# A minibinder for a bacterial sulfotransferase family protein

Target sequence: MIVFLAGMQRSGSTFAFNIARDVLTKRGKLHQQAAFDIPAELAAAGPCDHLLLKSHDMDELGINLARTGAIRVICTIRRPEDAVASFMETFGLPEADSIILIKAWLALYEKIRDVALTLDYDFLDRHPIRAAHTIGRFLSPDVGWREARTIARRHAKHAVKAMADHLDRTAPGVQDLGYSYYDQTTFFHRKHVSSLTSVAAEQRLPPDQAARIRQAFADYQPNR

Starting binder: MEYLKRLDEEEFPEFIDVAERLFRENIPEVRDPEKKAEAERLLAEFVRAARENFRAILAARRR

In silico complex, binder last:
Amino acid sequence: MIVFLAGMQRSGSTFAFNIARDVLTKRGKLHQQAAFDIPAELAAAGPCDHLLLKSHDMDELGINLARTGAIRVICTIRRPEDAVASFMETFGLPEADSIILIKAWLALYEKIRDVALTLDYDFLDRHPIRAAHTIGRFLSPDVGWREARTIARRHAKHAVKAMADHLDRTAPGVQDLGYSYYDQTTFFHRKHVSSLTSVAAEQRLPPDQAARIRQAFADYQPNR
Amino acid sequence: MEYLKRLDEEEFPEFIDVAERLFRENIPEVRDPEKKAEAERLLAEFVRAARENFRAILAARRR
């Protein structure tokens, strides 16, 4: 099957991706990539049973396939102000650039939200076993609670922290971006350790800045 | 269609077989008849366009 993880930046998309990977790789040969070009990745994959992509963006073909139900889409989402604050703190990006990226994702989400499996960041954080079971059932009817618990515990914050602390820019399977580096199997960046906490924008930023960011998303209505 | 330029004559049929199999896995489960018809149309157009463009790439290689 083709599965596309289209998460908001800073919303637990890497945790959701690793759940989906563990479900799919148990059930066949998997090609995985941090990419959005479905045809290009199918051509690069060779013979496989599943394609799993992770991106904060989708092209027109990906959106059309998603809207018809021809592919499965998983979205992770967070309060936009919390995602912006996390983005600024974790990667040092300017406020304006962080807002632009999150707004671009929200525009994508409006096109696919009716067909996507959507998981809230607070749900992923507080109920990781239920999150693993929900994702698992979305991908395969034979995923039970025992498998979901095993997957969730493998990707728990303390296990992720231990892995991220041992990443080496030059090690095999690590991609270096200059400002960060990540494992190509799990897509965890070295900097993800600080981003695993559920912290509101009002706790990270001056009150005036948090209010300004929240106002920049005043037109967004997540439950429409 | 830049990704097609990387395929040889053995790889292209394999790519089409994988693409059709992976896309068709979910189409029979689409409950809305209009969405199901649209998914089938998108897959058919994808395959048709890929074959046409690959024939053009092969012709350009033989010049």

All structures and outcomes here come from computation, and none from experiment.

## Around target Pro39 and Leu65

The first mutant has phenylalanine in place of the binder's Tyr3, lysine in place of Arg21, glycine in place of Ala39 and leucine in place of Phe46. The modelled interaction gets far weaker, with no reliable pose. Tyr3 and Phe46 normally rest on target Pro39, and Arg21 pairs with target Asp49, so several supports change at once.

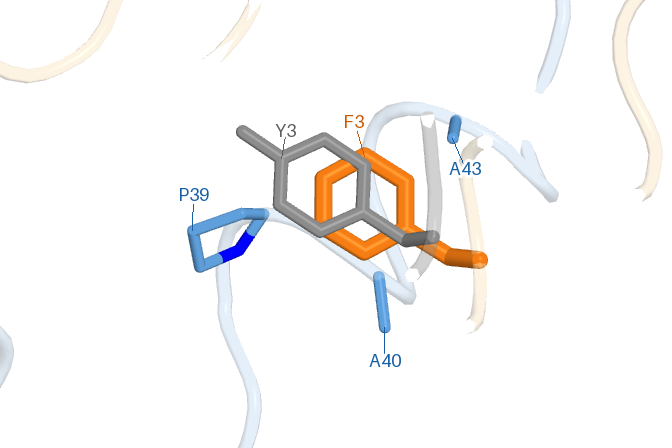
Phenylalanine (orange) in place of binder Tyr3 (gray), beside target Pro39, Ala40 and Ala43 (blue). Only one of the repeated predictions is pictured each time, with dashes for its possible hydrogen bonds; the description keeps to bonds found in a majority of the models.

Methionine in place of Phe23, with arginine in place of Lys35, greatly weakens the modelled interaction. In the parent sequence, Phe23 covers a hydrophobic patch of target Ile2, Ile38, Leu42, Leu65 and Ile71, while Lys35 touches target Thr68. No dependable pose remains to explain the loss.

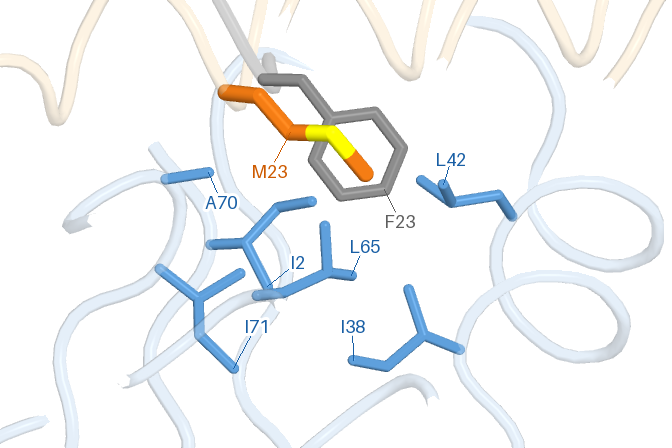
Methionine in place of Phe23, near target Ile2, Ile38, Leu42 and Leu65.

With phenylalanine in place of Tyr3, leucine in place of Val18, and arginine in place of both Lys35 and Glu38, the modelled interaction gets stronger. Phe3 adds target Ala43 to its contacts, and the longer Leu18 settles against target Leu42 and Cys48, which valine only grazed. Arg35 hydrogen-bonds to the backbone of target Arg67, while Arg38 loosens the contact with Thr68. Fuller nonpolar packing may contribute, though no substitution is isolated. This mutant becomes the parent sequence.

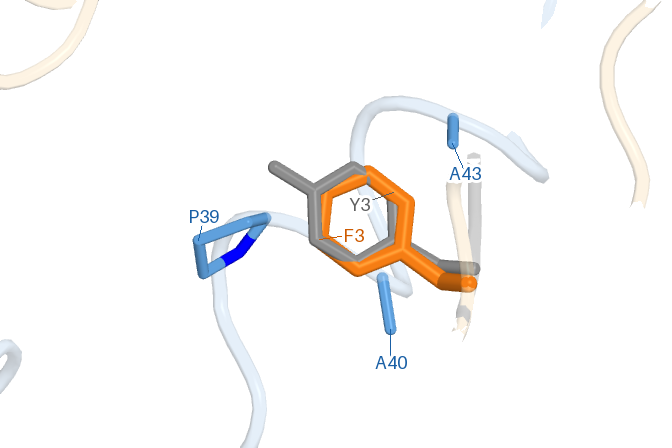
Phenylalanine in place of Tyr3, beside target Pro39, Ala40 and Ala43.

## The target's strands and neighbouring helices

Arginine in place of both Leu22 and Glu29 leaves the modelled interaction much weaker and the pose uncertain. Leu22 lies against target Ile2 and Asp49, and Glu29 is near target Arg72. Charge beside the isoleucine, or repulsion between arginines, could be responsible.

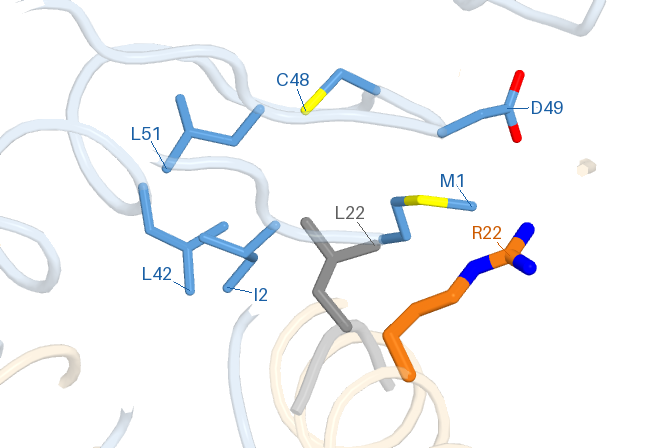
Arginine in place of Leu22, near target Ile2, Leu42 and Asp49.

Next come tyrosine in place of Leu7 and isoleucine in place of the binder's Leu42. The modelled interaction weakens sharply, leaving no trustworthy pose. These leucines meet target Ala43 and the Asn64–Leu65 helix, respectively, where a larger ring or different branching may fit poorly.

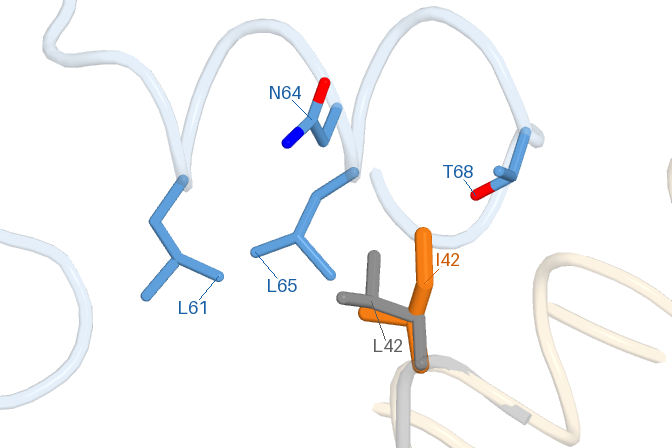
Isoleucine in place of binder Leu42, facing target Leu61, Asn64 and Leu65.

A mutant with tyrosine in place of Leu7, proline in place of Arg21, asparagine in place of Glu25 and alanine in place of Arg35 has a far weaker modelled interaction. Its placement is unresolved. The last three original residues hydrogen-bond to the target backbone at Cys48, Met1 and Arg67, and proline may also disrupt the binder's second helix.

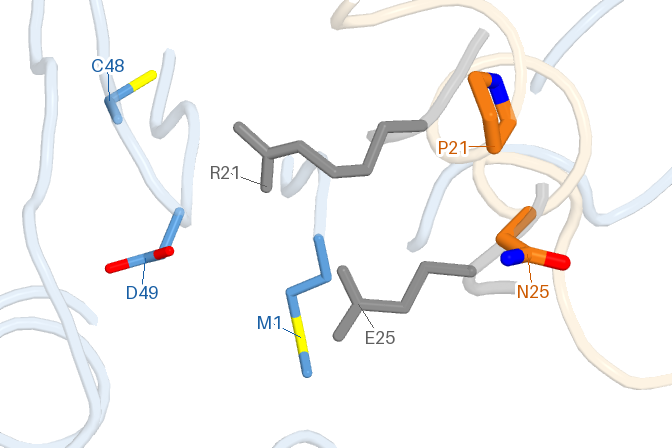
Asparagine in place of Glu25 and proline in place of Arg21, overlaid on the parent's pose near target Met1, Cys48 and Asp49.

Tryptophan in place of both Phe15 and Phe23, aspartate in place of Glu29 and histidine in place of Ala39 weaken the modelled interaction severely. Both phenylalanines already touch target Leu42, and Ala39 sits against target Thr68. Crowding is plausible, but there is no firm pose to confirm it.

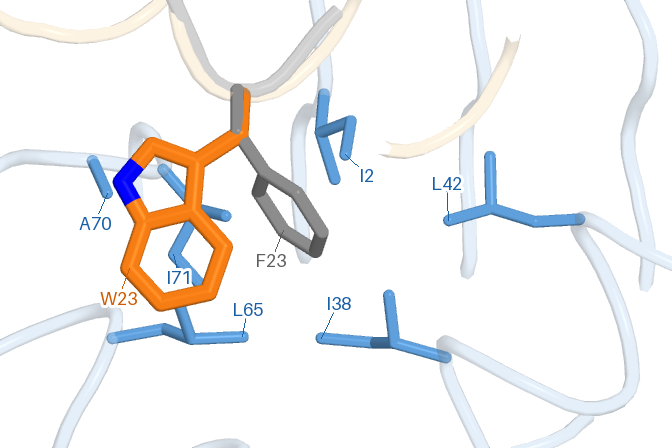
Tryptophan in place of Phe23, overlaid on the parent's pose near target Ile2, Leu42 and Leu65.

With lysine in place of Arg21, glycine in place of Ala39, leucine in place of Phe46 and glutamine in place of Arg63, the modelled interaction is far weaker and lacks a clear pose. Arg63 has no lasting target contact. Suspicion falls on the substitutions shared with the first mutant, including the loss of the ring spanning target Pro39 and Leu61.

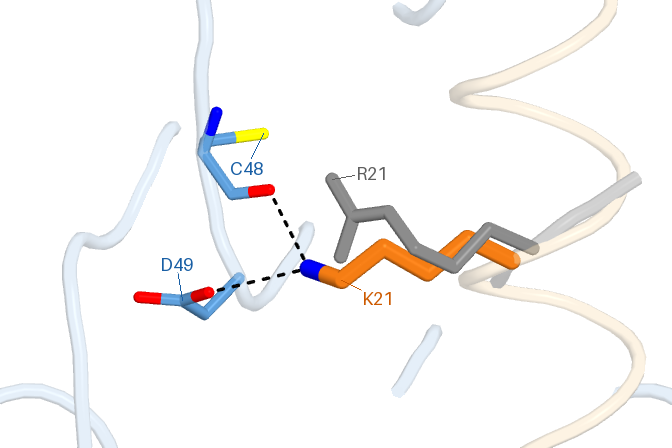
Lysine in place of Arg21, beside target Cys48 and Asp49.

Methionine in place of both Phe3 and Ala19, tryptophan in place of Glu25 and aspartate in place of Glu29 give a much weaker modelled interaction, with no settled pose. Losing Phe3's flat contact with target Pro39, Ala40 and Ala43 may matter, as may losing Glu25's hydrogen bond.

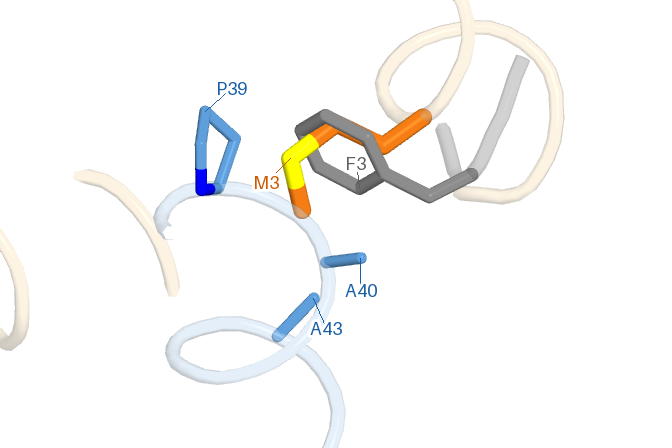
Methionine in place of Phe3, beside target Pro39, Ala40 and Ala43.

## The hydrophobic patch and its rim

Serine in place of Asp8 and methionine in place of Phe23 strengthen the modelled interaction. The contacts do not explain why: position 8 has no steady target contact, Met23 only brushes the patch that phenylalanine covered, and Arg21 loses its salt bridge to target Asp49. Both substitutions enter the parent sequence. It now holds Met23 and Arg35, the pair that fared badly in the starting binder, so their effect appears to depend on context.

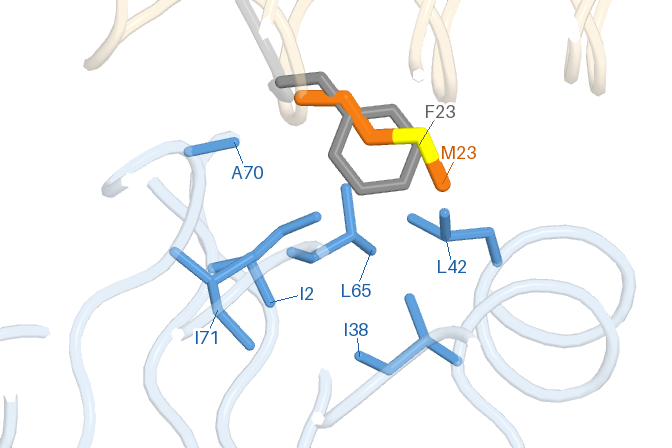
Methionine in place of Phe23, near target Ile2, Ile38, Leu42 and Leu65.

Glycine in place of both Arg24 and Ala39 leaves the modelled interaction essentially unchanged. Arg24 has no regular partner on the target. Gly39 largely gives up target Thr68, while binder Leu22 and Ile27 gain contacts with target Leu42 and Ala70, perhaps compensating. The parent sequence stays as it is.

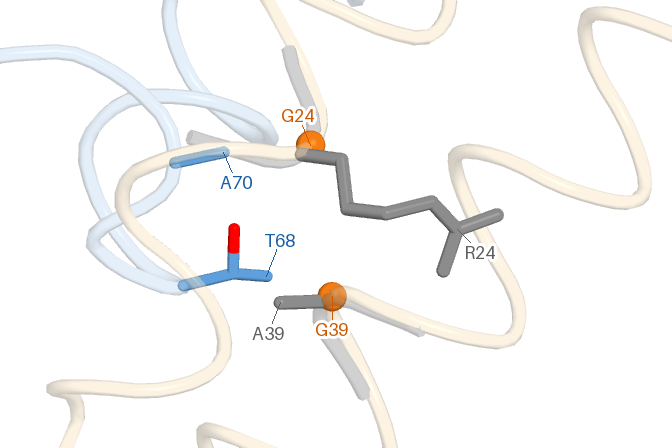
Glycine in place of Ala39 and Arg24, with target Thr68 and Ala70.

The modelled response to tyrosine in place of both Phe15 and Ala19, isoleucine in place of Met23 and serine in place of Leu42 is a weaker interaction. Tyr15 hydrogen-bonds to the backbone of target Pro39, Tyr19 rests on that proline, and Ile23 meets target Ile2 and Leu65. However, the small, polar Ser42 loses nearly all of leucine's contact with target Leu61, Asn64 and Leu65, and binder Leu7 leaves Ala43. These losses may outweigh the gains.

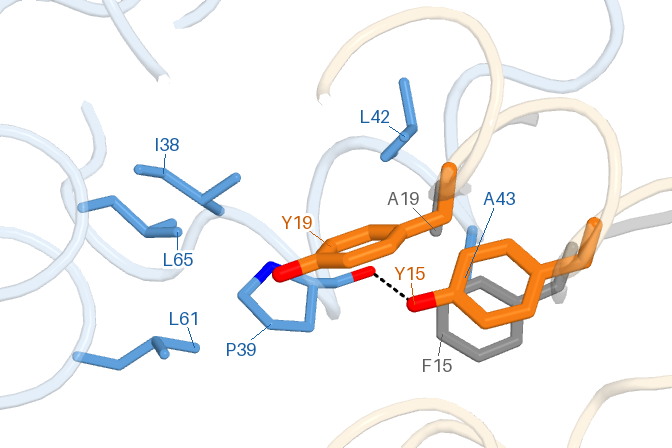
Tyrosine in place of Phe15 and Ala19, near target Pro39, Leu42 and Ala43.

## The Cys48 loop and nearby nonpolar surfaces

Lysine in place of Arg21, with glutamine in place of Glu40, weakens the modelled interaction. Lys21 forms a salt bridge with target Asp49 but lacks arginine's hydrogen bond to the Cys48 backbone. Position 40 makes no steady contact, which points tentatively to the lysine.

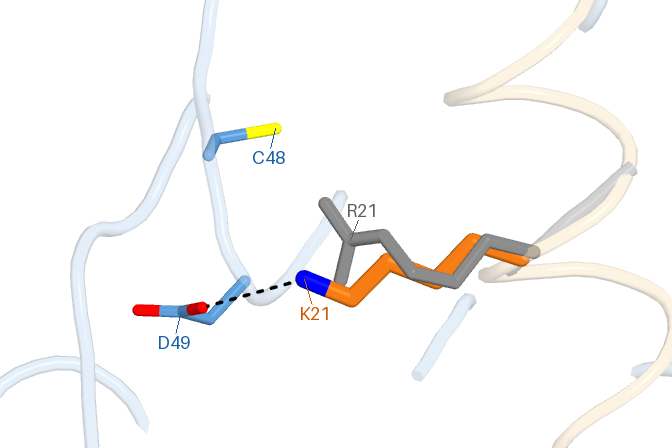
Lysine in place of Arg21, beside target Cys48 and Asp49.

With phenylalanine in place of both Leu18 and Arg35, the modelled interaction becomes far weaker and no convincing pose emerges. A ring may be too bulky for Leu18's spot against target Leu42 and Cys48, and phenylalanine's side chain cannot supply Arg35's hydrogen bond.

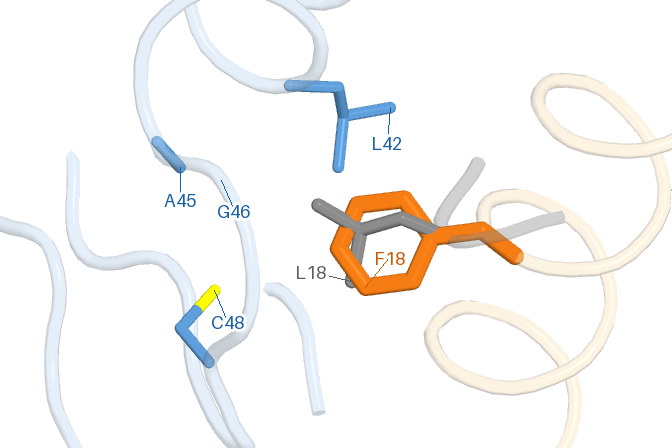
Phenylalanine in place of Leu18, near target Leu42, Ala45 and Cys48.

Lysine in place of Arg21 and phenylalanine in place of Met23 make the modelled interaction weaker. Yet Lys21 both hydrogen-bonds to target Cys48 and pairs with Asp49, and Phe23 covers the hydrophobic patch again. The contacts leave this result unexplained, and show that a lost Cys48 bond cannot account for every lysine mutant.

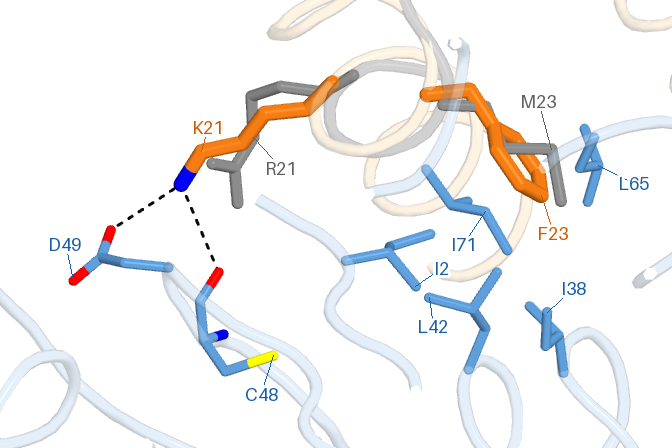
Phenylalanine in place of Met23 and lysine in place of Arg21, near target Ile2, Leu42, Cys48 and Asp49.

When lysine in place of Arg21 accompanies valine in place of Leu42, the modelled interaction weakens. Lysine again trades the Cys48 bond for the Asp49 salt bridge. The shorter valine keeps target Leu65 but no longer reaches Leu61 or Asn64, so either substitution could contribute.

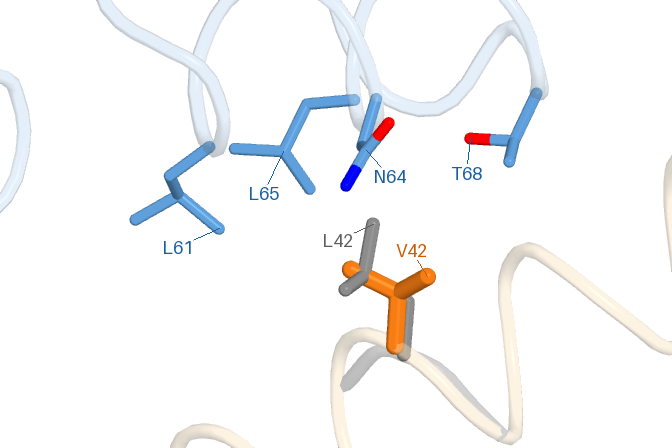
Valine in place of binder Leu42, facing target Leu61, Asn64 and Leu65.

Methionine in place of both Phe15 and Leu22 produces a far weaker modelled interaction, without a reliable pose. Phe15 spans target Pro39, Leu42 and Ala43, and Leu22 lies on target Ile2. Methionine is also nonpolar, so shape may matter at one or both sites.

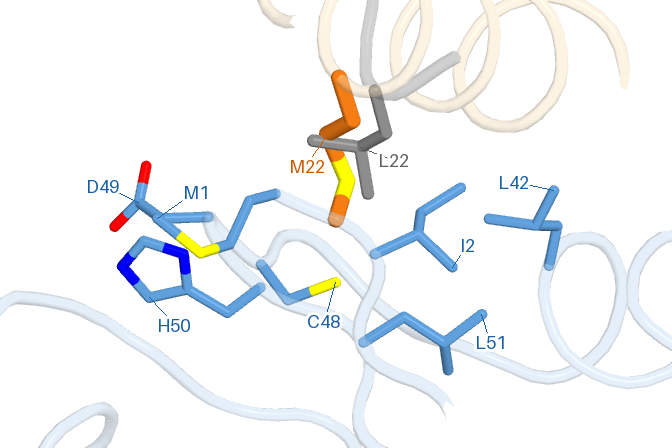
Methionine in place of Leu22, near target Ile2, Leu42 and Asp49.

## What the target wants

The best design carries Phe3, Ser8, Leu18, Met23, Arg35 and Arg38, and its modelled interaction is far stronger than the starting binder's.

Final sequence: MEFLKRLSEEEFPEFIDLAERLMRENIPEVRDPERKARAERLLAEFVRAARENFRAILAARRR

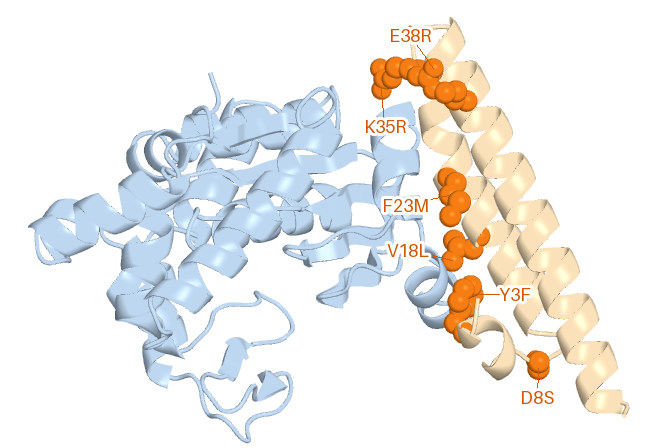
The final complex, with the target pale blue, the binder pale orange and side chains that differ from the start as orange spheres.

The predictions favor nonpolar packing along the target's helices: binder Phe3, Phe15 and Phe46 around Pro39, Leu7 on Ala43, and binder Leu42 across Leu61 to Leu65. Leucines also suit position 18, against target Leu42 and Cys48, and position 22, against Ile2. Methionine suits position 23 in this background, despite its light contact.

At the rim, they favor side chains that hydrogen-bond to the target backbone: Arg21 to Cys48, Glu25 to Met1, Asn26 to Ala70 and Arg35 to Arg67. Binder Glu29 adds a salt bridge to target Arg72.

They argue against lysine at binder position 21, smaller or differently branched residues at 42, larger rings at 7, 15 and 18, and replacing Leu22 or Phe46. Each of these was tried only alongside other substitutions, so the individual warnings remain inferences.